# Shaping a minibinder against a Dojkabacteria tail protein

A lone histidine stands out among the threonines, alanines and acidic residues on one patch of strands and loops in the tail protein from Candidatus Dojkabacteria bacterium. What should a helical minibinder of 67 residues offer such a surface?

The target, possibly a single domain of the protein: MGRSNIHAELHQGQESLNDPGDAGTIIVDKDLQMCEMVSGESAETRTLKAPTRAGIRLALRLLTDGGGEIIVHAAEGFNRDEETDATFADAGDLLSLISVTTTTGYRWEVIDGNIGVTLA

The starting binder: DLSELWEAHERRLNEAESPEEARREHKEIRRRFWELIQSDDPKIREQAARLLSEAIRQFARKYKGLQ

Co-folded model of the target and the binder:
């Protein structure tokens, strides 16, 4: 019988970004990335750098909950200008994003949903 | 020590006379904590990050729909 072709191989293409750690910067320049973060016992931060073009898909996930929360800051906002902080508190919290064009550049927007992440 | 800043924030939030006043206080305390997260003192950075997280969660619970 026939085998899966190149099309099936592309469906498995999501790649991992390294978690940069407390106060680290997440830089996304390639589509279909996932950043799985590991929290320690204390609250931590990350900065999510603005996307460089529209159409980049990114997932941010809290993989291991060490007890502390992780606050991800995007200066250009998530969805709207006023939602610049995404708080991940429990293992499995997930924020799925796509980059979009704005009048001044690009911004991340939630696309498929938000599991447990508080946006402010 | 950020305890006094936090207590003042909670007082101002409880005394807010309108949703708009509460939203302004929330934005201001987030701005202050993000500045403090840049401190050279690791104890201040850690406390600021923790209090920032608490401010976000408290506001979401108390003022759902105002963001």
């Amino acid at each position: 019988m026939g085998r899966s072709n190149i099309h099936a191989e592309l469906h498995q293409g999501q790649e991992s970004l390294n978690d940069p750690g407390d106060a680290g910067t997440i830089i996304v320049d390639k589509d279909l990335q996932m950043c799985e973060m590991v929290s320690g016992e204390s609250a931590e931060t990350r900065t999510l750098k603005a996307p460089t073009r529209a159409g980049i898909r990114l997932a941010l996930r809290l993989l291991t909950d060490g007890g502390g929360e992780i606050i991800v800051h995007a200066a250009e906002g998530f969805n709207r200008d006023e939602e610049t902080d995404a708080t991940f508190a429990d293992a499995g919290d997930l924020l799925s994003l796509i980059s979009v064009t704005t009048t001044t550049g690009y911004r991340w927007e939630v696309i498929d949903g938000n599991i447990g992440v508080t946006l402010a | 020590d950020l305890s006094e800043l936090w207590e003042a924030h909670e007082r101002r939030l409880n005394e807010a006379e309108s949703p708009e006043e509460a939203r302004r206080e929330h934005k201001e305390i987030r701005r202050r904590f993000w500045e403090l997260i840049q401190s050279d003192d690791p104890k201040i950075r850690e406390q600021a990050a923790r209090l920032l997280s608490e401010a976000i969660r408290q506001f979401a619970r108390k003022y759902k729909g105002l963001q």

Every structure and outcome here is a model's prediction, with no experiment behind it. Each variant is made from the running best and compared with it. That is initially the starting binder, which the model cannot place on the target with confidence.

## W34L/A49L

The binder's W34 lies in helix 2 and its A49 in helix 3, neither with a reliable target partner. What happens when both become leucine?

The variant is predicted to bind worse. Its placement is still uncertain, and we cannot tell whether shrinking one side chain or enlarging the other is responsible.

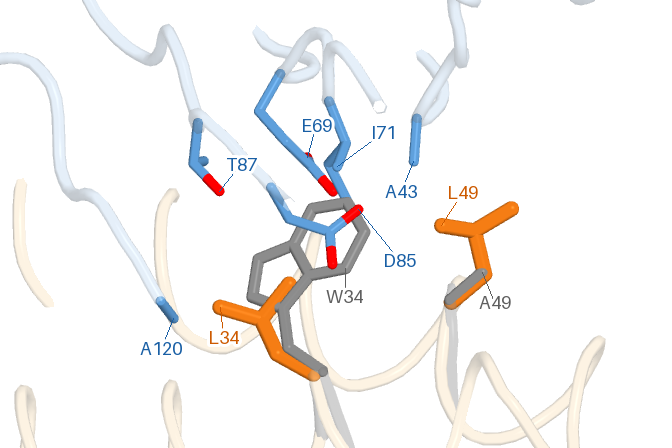
W34L/A49L near target A43, E69, I71, D85, T87 and A120, with the old binder laid onto the new pose, old side chains gray, new ones orange and target residues blue. These views use one predicted model apiece and draw its polar contacts as dashes; the text follows the consensus of the predictions, so the two can differ.

## I56A

The binder's I56, in helix 3, has no dependable contacts either. How does trimming it to a methyl group turn out?

It brings a predicted loss, and the binder remains unsettled. Alanine suits a helix but offers less nonpolar surface, which may matter here.

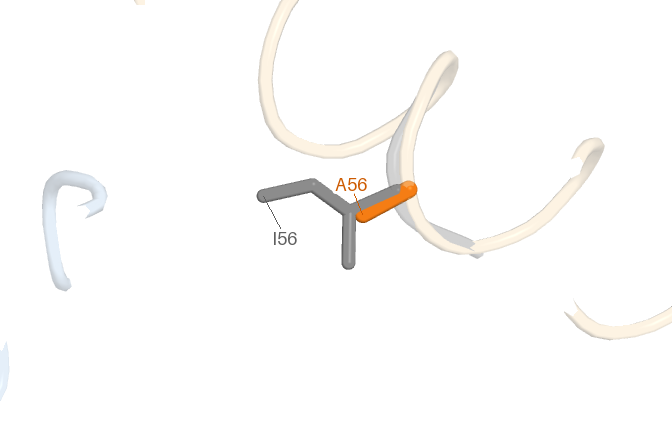
I56A, with the old binder laid onto the new pose and no target residue close enough to draw.

## W34Q/E46R

Suppose the binder's W34 becomes a polar amide while E46, in helix 3 and likewise without a known partner, reverses its charge. What would you expect?

Predicted binding is worse, and no trustworthy pose emerges. Positive charge might seem suited to an acidic target, but this pair cannot show what the arginine does alone.

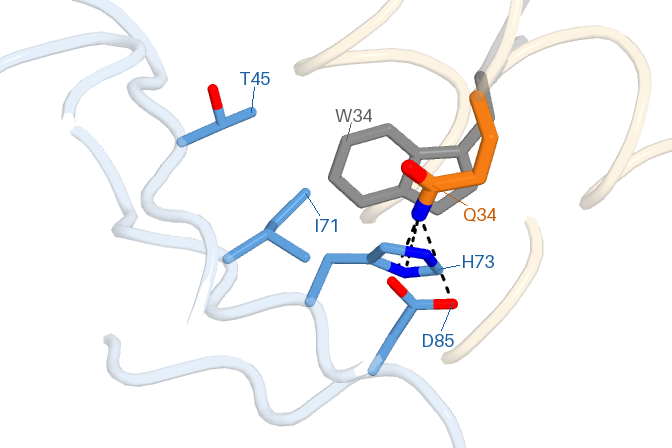
W34Q beside target T45, I71, H73 and D85.

## R23L/I56E

Here the binder's helix 2 loses a charge at R23 and helix 3 gains one at I56, both without established contacts. Does the exchange help?

The result is a predicted loss, with the placement still in doubt. As with I56A, nonpolar bulk leaves position 56, although R23L could share the blame.

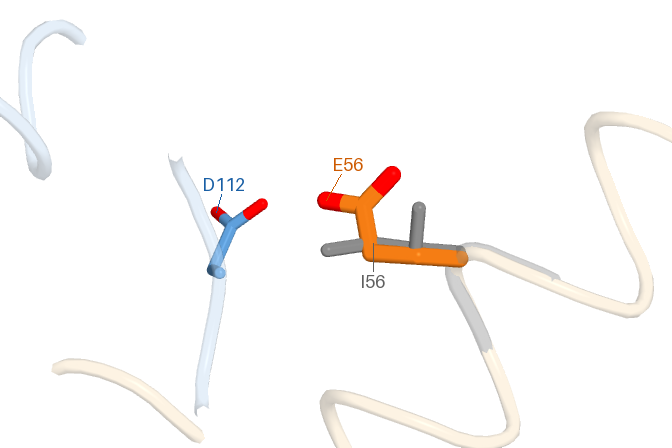
I56E near target D112, with the old binder laid onto the new pose.

## R23K/L52R

Neither R23 nor helix 3's L52 has a defined partner on the target. What if the first stays positive, as lysine, and the second turns positive?

This variant is predicted to bind worse and finds no clear seat. Charging a leucine is chemically the more drastic change, but the effects cannot be separated.

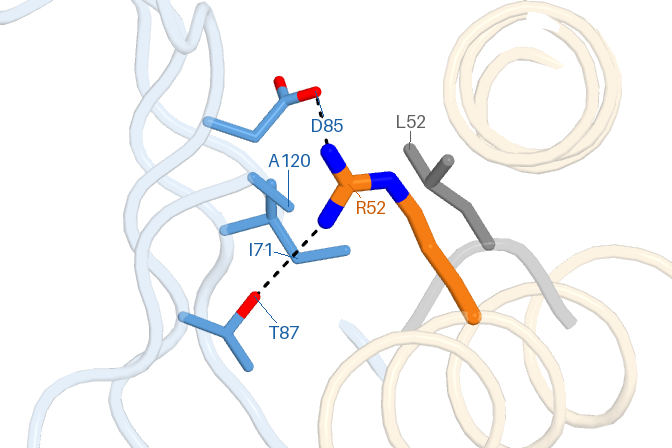
L52R beside target I71, D85, T87 and A120.

## S53G

The binder's S53, in helix 3, also lacks a reliable contact. Does removing its side chain matter?

Predicted binding stays about the same, so serine is kept. Glycine tends to loosen helices, but with both poses uncertain, the tie says little about this position.

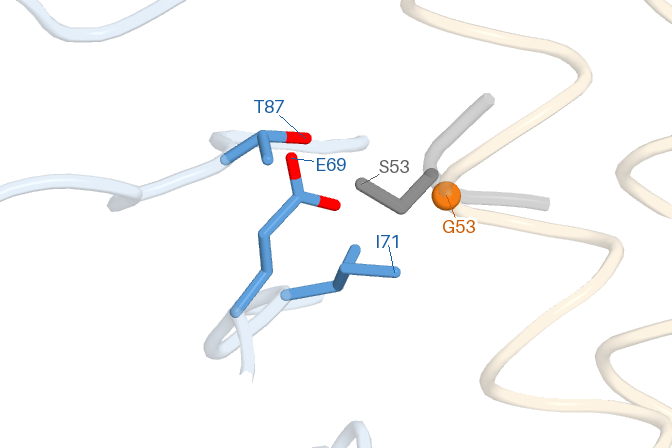
S53G beside target E69, I71 and T87.

## R23L/S53N

With no partners yet assigned to the binder's R23 or S53, how do leucine and asparagine fare in their places?

They give a predicted loss, and there is no credible interface to explain it. Every variant altering R23 has fallen behind, but always with a second change, so the starting binder remains the running best without a verdict on that arginine.

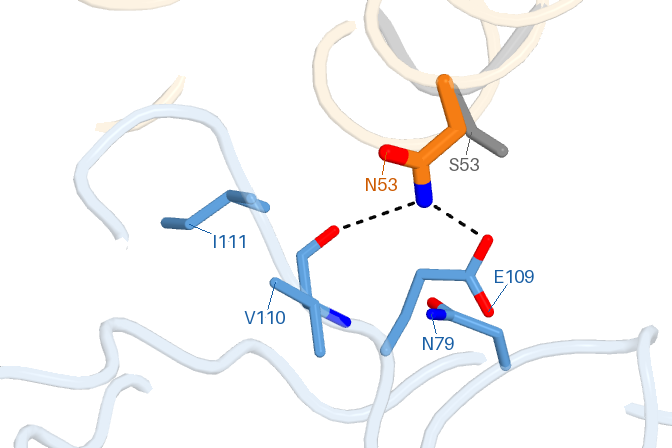
S53N near target N79, E109, V110 and I111, with the old binder laid onto the new pose.

## I37T

The binder's I37, in helix 2, has no firm contacts. Threonine keeps its branched shape but is smaller and carries a hydroxyl. What does that do?

The variant is predicted to bind far better and becomes the running best. The binder now has a confident pose, with T37 resting against the target's T45. A compact, partly polar side chain probably fits beside that strand threonine more easily than isoleucine, letting the neighboring residues settle too.

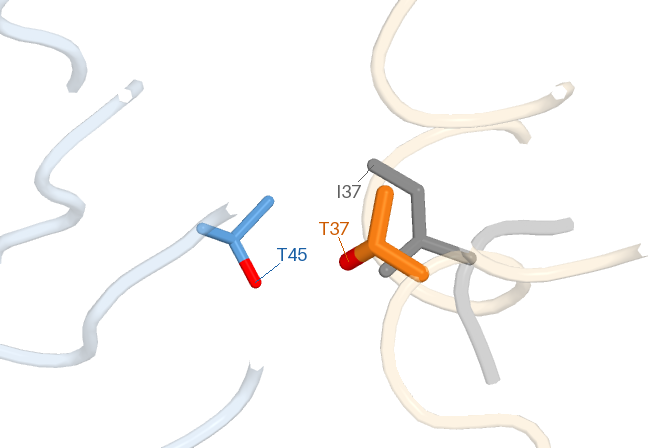
I37T beside target T45.

## Q38F

Next along helix 2, the binder's Q38 just grazes the target's A23, T45 and T47. What would a phenyl ring make of that spot?

It produces a large predicted loss, and the pose becomes unreliable. The rigid ring may crowd an edge that flexible, polar glutamine can accommodate. A light contact does not necessarily mean there is room to fill.

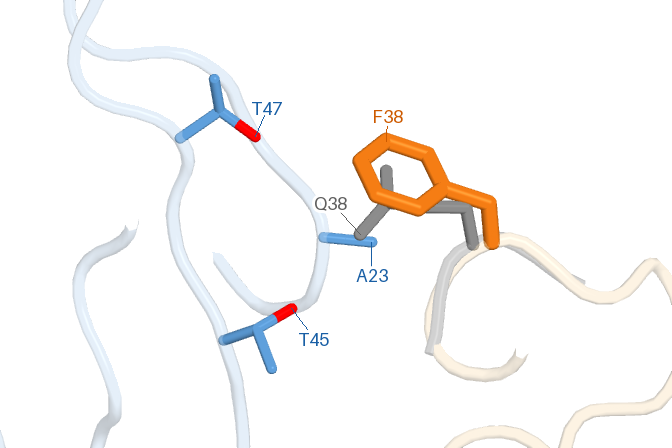
Q38F near target A23, T45 and T47, with the variant laid onto the earlier design's pose.

## T37Y

The binder's T37 leans on the target's T45. How does tyrosine, with its hydroxyl at the end of a large ring, compare?

It is predicted to bind far worse. Y37 still meets T45 and hydrogen bonds to it and to the target's D22. The binder's W34 gains packing and a hydrogen bond with target D85, and its I56 reaches target T118.

However, the binder's R45 loses its salt bridge to D22, and its A49 leaves target E44. The ring seems to shift the binder, and the new contacts apparently fail to compensate. Since isoleucine also trails threonine, small size looks important here.

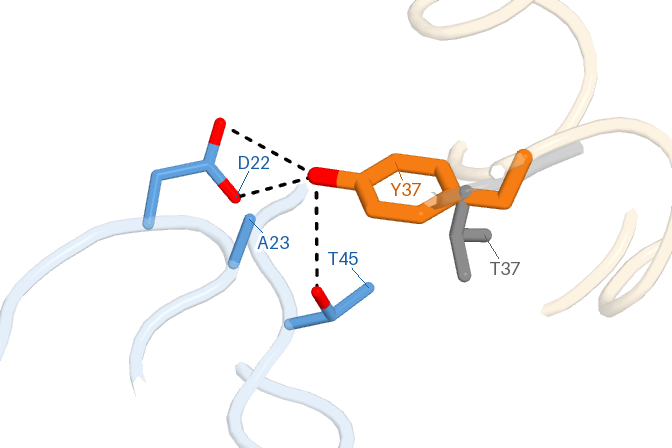
T37Y beside target D22, A23 and T45.

## W34L

In the running best, the binder's W34 lies against the target's T45 and its histidine, H73. What does leucine do there as the only change?

The predicted loss is large, and the model can no longer place the binder reliably. Leucine is nonpolar but has no flat face, which suggests that greasiness alone is not enough beside H73.

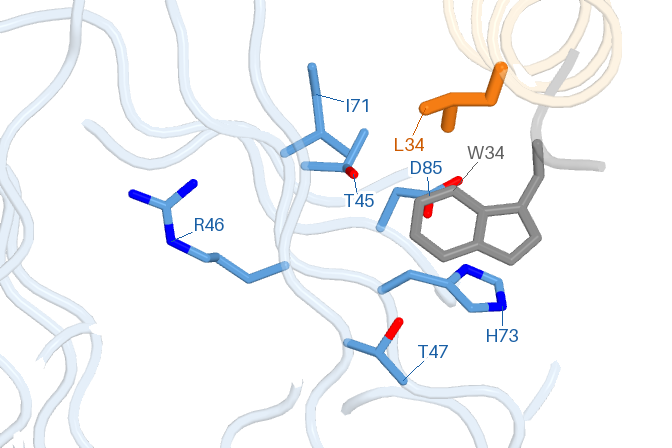
W34L beside target T45, R46, T47, I71, H73 and D85.

## W34F

Take the same binder tryptophan, touching target T45 and H73. What if it becomes phenylalanine?

This variant is predicted to bind better and takes over as the running best. F34 holds on to H73 but gives up T45, and the binder's I56 slips off target D85. Lost contacts do not explain a gain. Perhaps phenylalanine keeps the aromatic face that leucine lacks while fitting more comfortably than tryptophan.

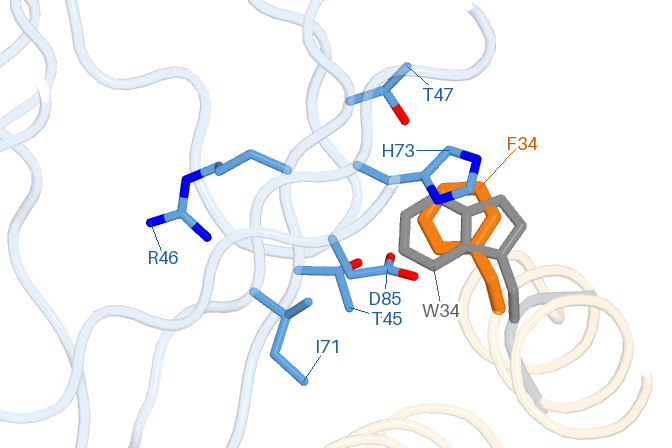
W34F beside target T45, R46, T47, I71, H73 and D85.

## F34Q/A49V

The binder's F34 sits against target H73, and its A49 against target A43 and E44. How do glutamine and valine serve in those places?

Predicted binding is far worse, and the pose dissolves into uncertainty. Losing the ring would echo W34L, but valine could also crowd the close approach that alanine allows. Either change, or both, may be at fault.

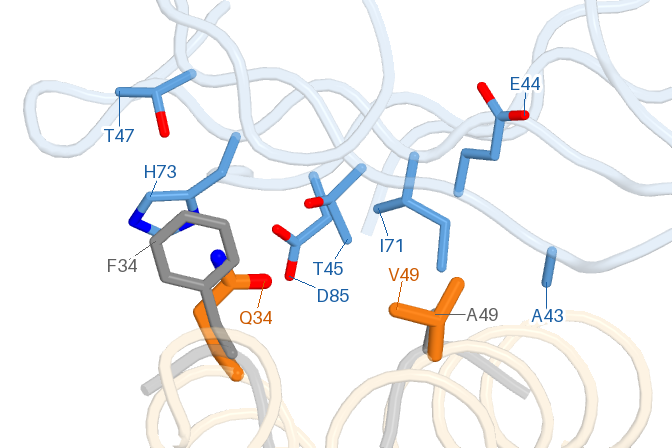
F34Q/A49V beside target A43, E44, T45, T47, I71, H73 and D85.

## R50T/A60I

In the binder's helix 3, R50 only brushes target A43, and A60 has no lasting contact. What follows from shortening the first and enlarging the second?

The pair yields a predicted gain, and both changes enter the running best. T50 still only skims A43, while I60 packs against the target's A120. The binder's R30 and I56 stop packing on A120, but I56 now meets target I71 and D85, and the binder's E46 hydrogen bonds to target S42.

Isoleucine plausibly spans a gap that alanine cannot, freeing I56 to settle elsewhere. Neither change is tried alone, though, so the credit belongs to the pair.

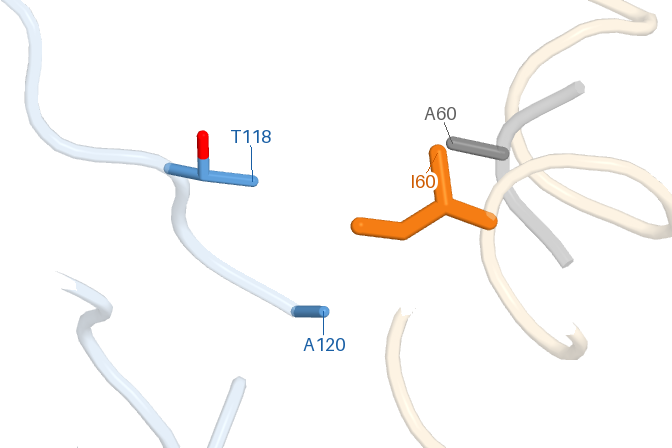
A60I beside target T118 and A120.

## E54Q

The binder's E54, in helix 3, makes no persistent contact with the target. Does neutralizing it matter against an acidic surface?

Predicted binding is essentially unchanged, and glutamate stays. Q54 finds no partner either, though the binder's R30 resumes packing on target A120. The charge is probably too far from the interface to count for much.

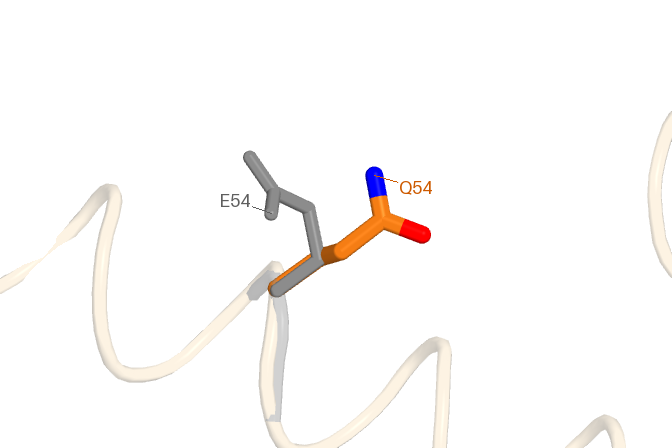
E54Q, with no target residue close enough to draw.

## Q58E

A turn further along, the binder's Q58 also lacks a regular partner. What about adding a negative charge there?

There is no real predicted difference, so the running best stands. E58 stays clear of the target as well, consistent with a position that mostly faces solvent.

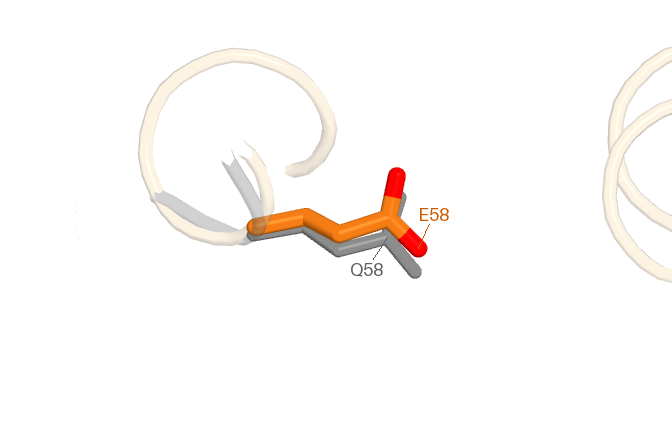
Q58E, with no target residue close enough to draw.

## What this target wants from a binder

The best design overall carries W34F/I37T/R50T/A60I. It has a confident modelled interface and is predicted to bind far better than the start.

Its sequence: DLSELWEAHERRLNEAESPEEARREHKEIRRRFFELTQSDDPKIREQAATLLSEAIRQFIRKYKGLQ

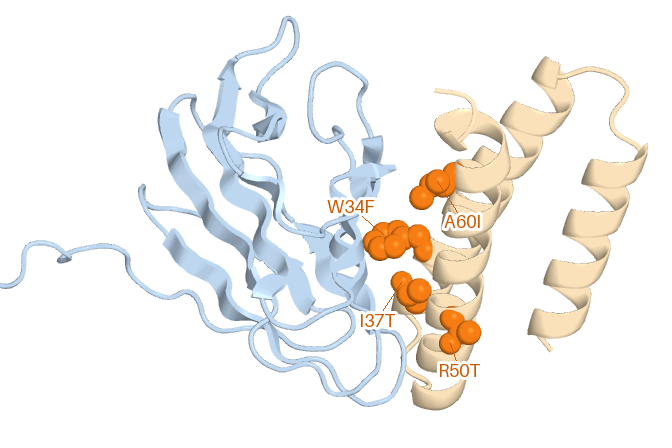
The final complex, with the target pale blue, the binder pale orange and side chains that differ from the start as orange spheres.

On helix 2, the predictions favor an aromatic ring at binder position 34 against target H73, with phenylalanine ahead of tryptophan. At 37 they favor small, partly polar threonine against target T45. These positions have the clearest support from single changes.

Helix 3 supplies nonpolar packing: the binder's little A49 against target A43 and E44, L52 against I71, I56 against I71 and D85, and I60, introduced alongside T50, against A120.

Around this core, positive binder side chains meet the target's acids. R30 forms a salt bridge with D85, R45 with D22, R57 with E69 and K64 with E83. Hydrogen bonds join binder R30 to the backbone of target A120, binder E46 to target S42, and binder S53 to target E69. These pairings appear in the model, but their individual worth is not established.

The predictions argue against leucine at 34, isoleucine or tyrosine at 37, and phenylalanine at 38, and more tentatively against stripping nonpolar bulk from 56. Charge changes at 54 and 58 make little predicted difference. Above all, they favor side chains sized to fit this surface, even over larger ones that make more contacts.